Side-chain changes in a minibinder against chromosomal protein MC1a

The target, MC1a from Methanothrix soehngenii: AETRNFALRDKKGNEIGVFTGKQPRQAALKAANRGHKDIRLRERGTKKVHIFAGERVKVKKPKGAPAWMPNEIWKPKVKKIGVEKLDEI

The starting binder, 70 residues long: SDETEDEIENEVTEVVDARFDELMAGAIAKGEALDTPGSADTTADLIVEVMEEMGSKVFAELAAEHAARS

A model of the two together, with the target as the first chain:
């Protein structure tokens, strides 16, 4: 699958960042890892807006992990809410 | 359909989230391939890379299962 570009939208419809992924969930995970909880991603070149609820939690590194790995790590999680299509033709 | 894809995406999310040990092993391997792995931002990015790779495979498997049941 090819990598796609998704524009992150705020509530006013301004596009405030771009995240990549082979699927919308992958871009949403990147947005969640930046702290976004209301994730609205327009697939660039389309009118589709993929909507996710996002969170990130701190987890401890696993036993035996190398010293270079921080002791606490952000783990993102997203849940797909739906898809909206923008009104423009 | 979009509703079927949303269901598959949420199944993928739960499968990938449940495989924390695999995620961490993958992130460790990727980090050990780097000359200077050592930051929280680097580690978080590696985890998302592994989630992306794992999620693509799980999505393809579940989509094929859903198509076979239709």
């Amino acid at each position: 699958a090819e990598t796609r570009n998704f524009a992150l939208r705020d509530k006013k419809g301004n596009e405030i960042g771009v995240f990549t992924g082979k699927q919308p969930r992958q871009a949403a995970l990147k947005a969640a890892n930046r702290g976004h909880k209301d994730i609205r991603l327009r697939e660039r070149g389309t009118k589709k807006v993929h909507i996710f609820a996002g969170e990130r939690v701190k987890v401890k590194k696993p036993k035996g992990a190398p010293a270079w790995m921080p002791n606490e790590i952000w783990k993102p999680k997203v849940k797909k809410i739906g898809v909206e299509k923008l009104d423009e033709i | 359909s979009d509703e079927t894809e949303d269901e598959i995406e949420n199944e993928v999310t739960e499968v990938v989230d449940a495989r924390f040990d695999e995620l961490m092993a993958g992130a460790i391997a990727k980090g050990e391939a780097l000359d200077t792995p050592g930051s929280a931002d680097t580690t978080a990015d590696l985890i998302v890379e592994v989630m992306e790779e794992m999620g693509s495979k799980v999505f393809a498997e579940l989509a094929a299962e859903h198509a076979a049941r239709s």

The site combined a basic surface, including target R25, K75, K77 and K80, with a nonpolar patch formed by target P62, A65, P66, W68, M69, P70 and I73. The binder's first helix ran from the basic surface to the patch, and its second returned past the target helix bearing Q26, L29 and K30. All structures and changes in binding described here came from computation, not measurement.

1. M51D, in the binder's second helix, was predicted to bind more tightly than the start. The methionine had rested against target L29 and P76. Aspartate kept the L29 contact and formed a salt bridge with target R25, which gave up its pairing with binder E9. A negative charge here probably suited the arginine, and this variant became the running best.

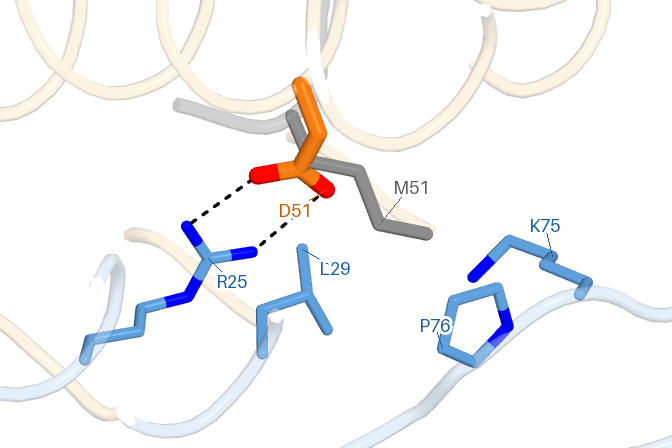
M51D with target R25, L29, K75 and P76, showing the old side chain in gray, the new one in orange and the target's residues in blue. Throughout, dashed lines are the polar contacts of just the one model drawn; the text counts only contacts that most of the models share.

2. S56E, farther along the second helix, ranked about level with the running best. Serine's hydrogen bond to target Q26 gave way to packing and a salt bridge with target K22. One polar interaction seemed to be worth roughly as much as the other, and the serine stayed.

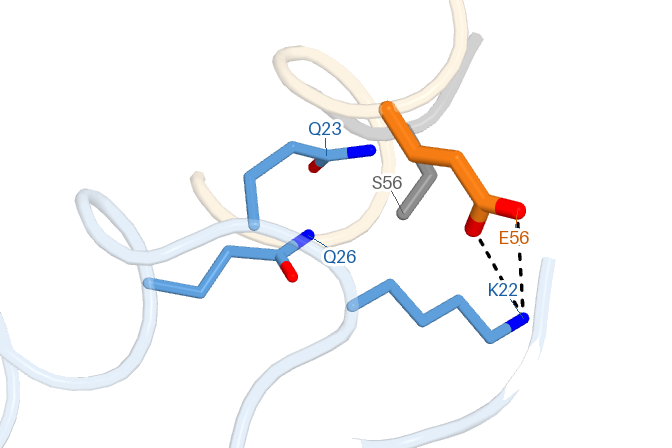
S56E with target K22, Q23 and Q26.

3. I28L in the first helix and V48N in the second were together predicted to bind far worse. Isoleucine had touched target A65, P66 and M69, whereas leucine reached P62 and A65. Valine had sat against target L29 and N33, whereas asparagine only grazed K30 and N33. Poorer nonpolar packing was a plausible cause, but the blame could not be divided between the mutations. Neither was kept.

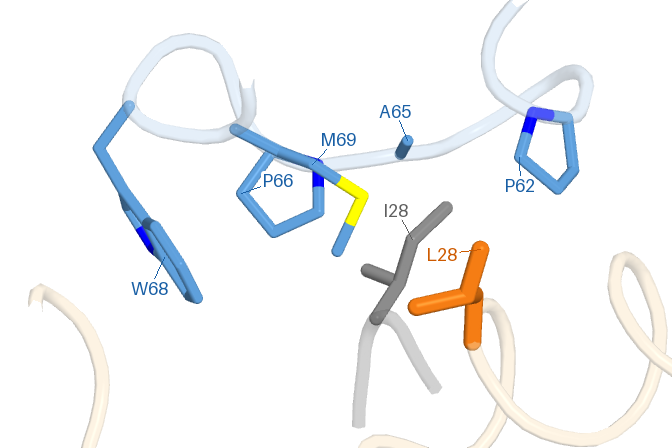
I28L with target P62, A65, P66, W68 and M69.

4. F59Q, late in the second helix, was computed to be strongly unfavorable. The phenyl ring had lain against target Q23, and glutamine made a hydrogen bond to that residue instead. An exposed hydrogen bond competes with water, so it may have been a poor replacement for a broad packing surface. Phenylalanine remained.

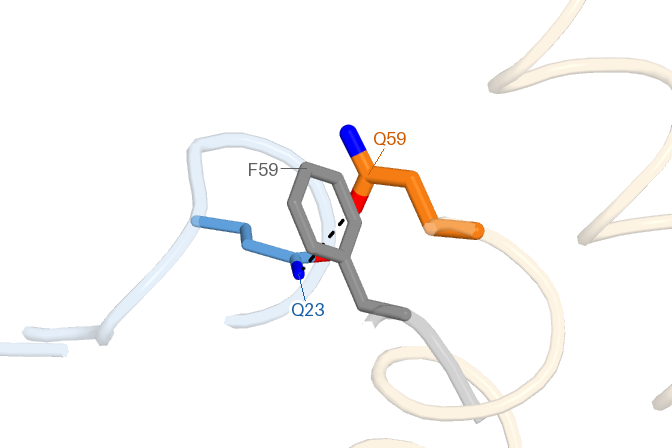
F59Q with target Q23.

5. F20W, in the first helix, ranked slightly better and was carried forward. Phenylalanine had contacted target V59 and K75, while tryptophan contacted only K75. A larger ring can cover more of a lysine's hydrocarbon stem, but the contacts alone did not explain the small gain.

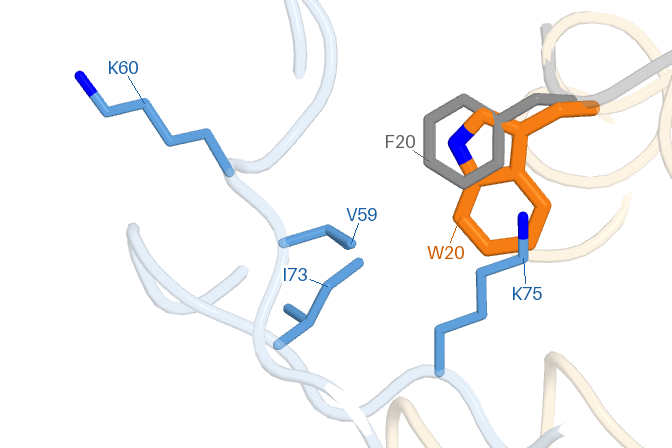
F20W with target V59, K60, I73 and K75.

6. D6Y, early in the first helix, was predicted to bind slightly more weakly. Aspartate had packed against target K80 and formed a salt bridge with it. Tyrosine lost the charge pair, but spread over target K80, I81 and G82 and hydrogen-bonded to the backbone of the first two. The wider contact apparently did not repay the cost of accommodating a bulky ring, and the mutation was dropped.

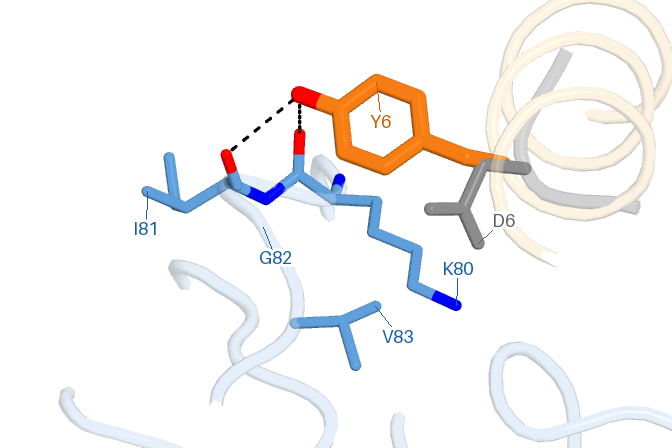
D6Y with target K80, I81, G82 and V83.

7. D2E, near the binder's N terminus, left predicted binding essentially unchanged. Both acids formed a salt bridge with target K48, and the longer glutamate also leaned against it. The extra methylene seemed to add little, so the running best kept its aspartate.

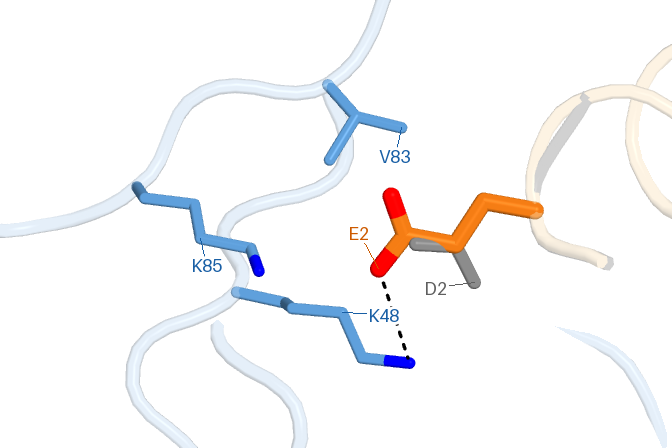
D2E with target K48, V83 and K85.

8. I28E, in the first helix, made the design less likely to bind, by the model. Glutamate touched the same target residues as isoleucine: A65, P66 and M69. None could balance its charge, so the likely penalty was stripping water from a carboxylate beside a nonpolar surface. Isoleucine was retained.

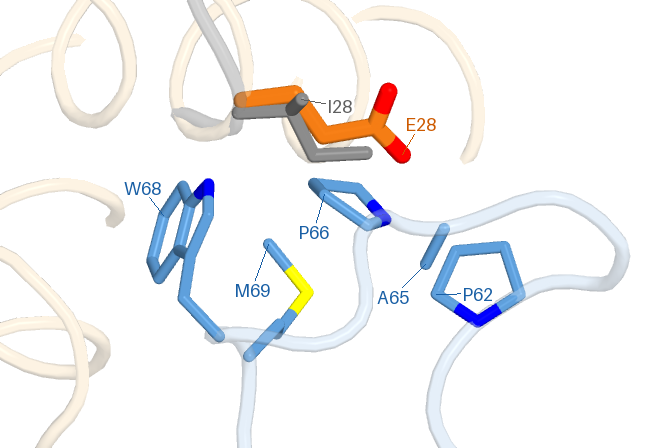
I28E with target P62, A65, P66, W68 and M69.

9. V16L in the first helix and T43I in the second were together predicted to bind better. Binder position 16 only brushed target R25, before and after. Threonine had contacted target M69 and I73, and isoleucine added W68 and P70. Fuller coverage of the nonpolar patch was a reasonable explanation, although this round did not separate the two mutations. Both entered the running best.

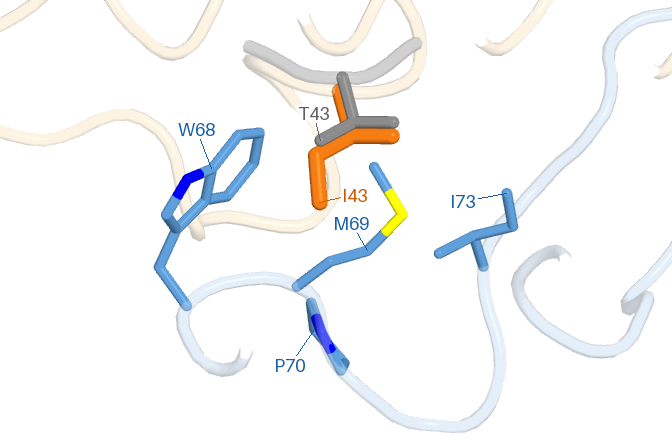
T43I with target W68, M69, P70 and I73.

10. D41E, early in the second helix, was computed to be roughly neutral. Aspartate had formed a salt bridge with target R56, while glutamate found no lasting partner on the target. That bridge therefore appeared to contribute little, and the running best was unchanged.

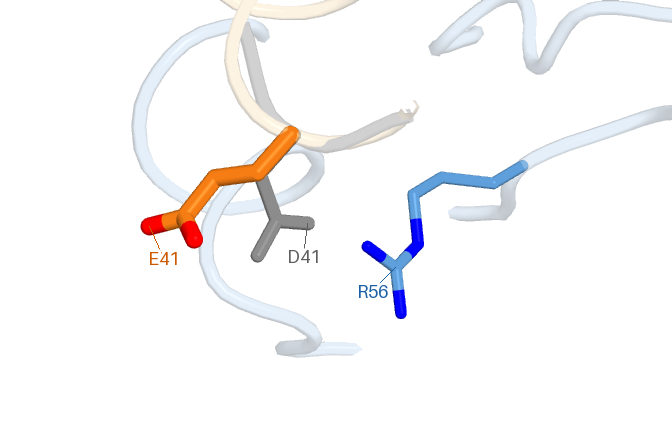
D41E with target R56.

11. L16H in the first helix and D45S in the second together ranked about the same as the running best. Histidine, like leucine, scarcely reached target R25, and serine preserved aspartate's hydrogen bond to target N33. The similar contacts fitted the outcome, though opposing effects could have cancelled. Neither mutation was adopted.

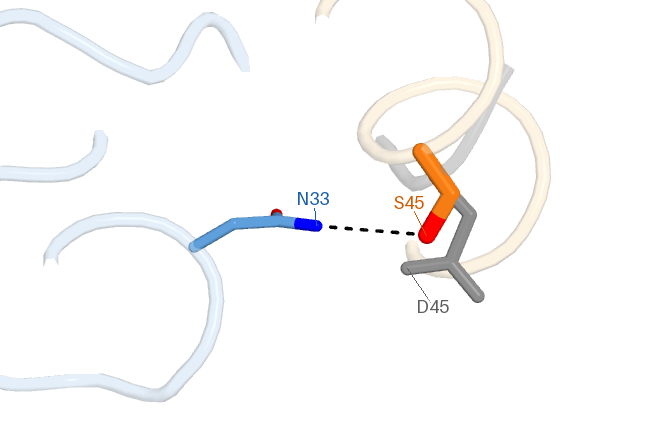
D45S with target N33.

12. D6S, in the first helix, was predicted to bind more tightly and joined the running best. Serine stayed against target K80, with a hydrogen bond in place of the salt bridge. Meanwhile binder E9 paired with that lysine and touched target P24, and binder D2 reached target V83. Since tyrosine had also removed the charge without benefit, the advantage may have come from a small polar residue that let its neighbors settle.

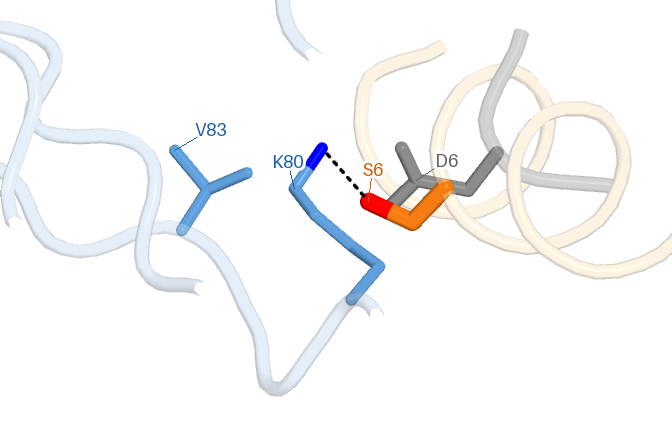
D6S with target K80 and V83.

13. D41E, tried again on the new running best, made no appreciable difference to predicted binding. The bridge to target R56 had disappeared in the previous round, and now neither acid held a steady contact with the target. The position seemed peripheral, and aspartate stayed.

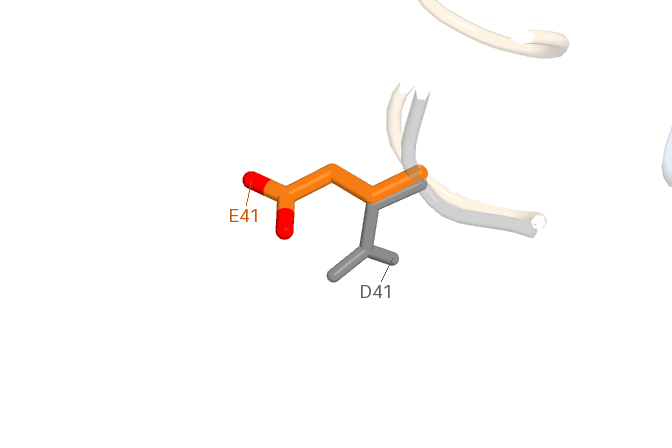
D41E, with no target residue close enough to be drawn.

14. G38P, in the loop between the binder's helices, ranked on a par with the running best. Glycine had only skimmed target W68 and P70, while proline packed against W68. Losses elsewhere, including the contact between binder I43 and target I73, may have offset this gain. Glycine was kept.

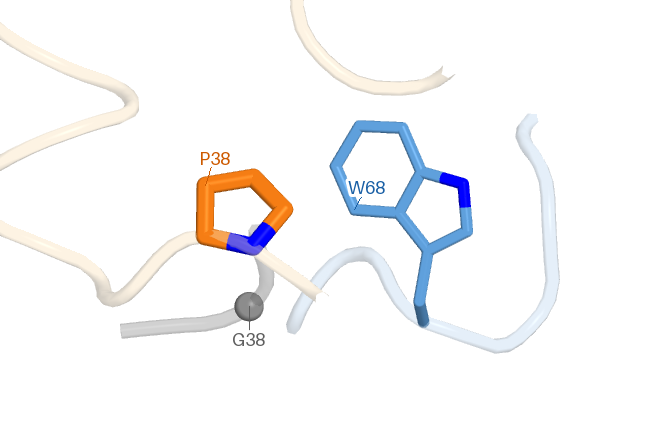
G38P with target W68.

15. M24E, in the first helix, was predicted to bind worse. Methionine had nestled among target P62, M69 and I73, but glutamate retained only P62. As at binder position 28, a charged group seemed poorly matched to the nonpolar patch, and here packing was lost as well. The mutation was discarded.

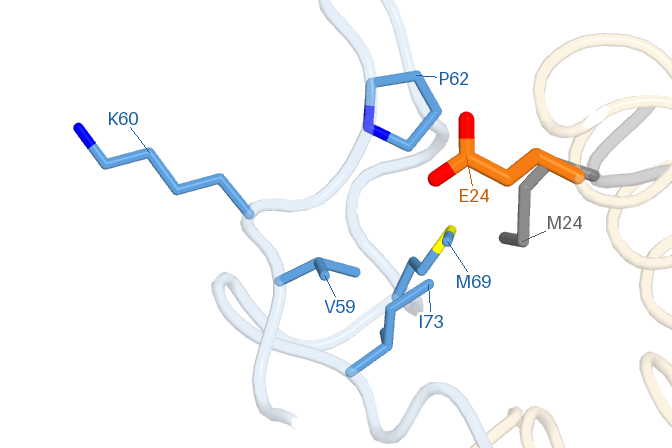
M24E with target V59, K60, P62, M69 and I73.

The best design overall came from round 12. It carried D6S, V16L, F20W, T43I and M51D, and was predicted to bind far better than the start.

Its sequence: SDETESEIENEVTEVLDARWDELMAGAIAKGEALDTPGSADTIADLIVEVDEEMGSKVFAELAAEHAARS

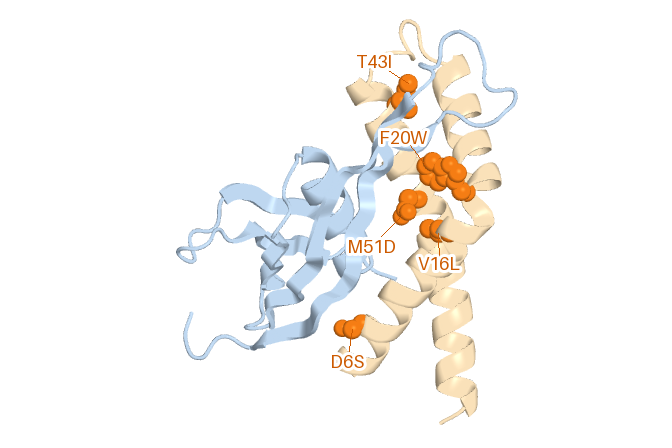
The whole final complex, with the target in pale blue, the binder in pale orange and the side chains that differ from the start as orange spheres.

The predictions favored a binder that met the target's nonpolar patch with hydrophobic side chains: methionine at binder position 24, isoleucine at 28 and isoleucine at 43, the last tested only alongside V16L. They also favored aromatic rings against long polar side chains, with binder F59 on target Q23 and, by a slight margin, binder W20 on target K75. On the basic surface, they preferred aspartate at binder position 51 facing target R25, but a small, neutral serine at 6, with binder E9 supplying the charge for target K80.

The changes to avoid, by the model, were glutamate at binder position 24 or 28, glutamine in place of the ring at 59, the combination of I28L and V48N and, more mildly, tyrosine at 6. The substitutions tried at binder positions 2, 38, 41 and 56 mattered little. Although this target was rich in lysine and arginine, the predictions favored added negative charge only selectively, and favored keeping it away from the nonpolar patch.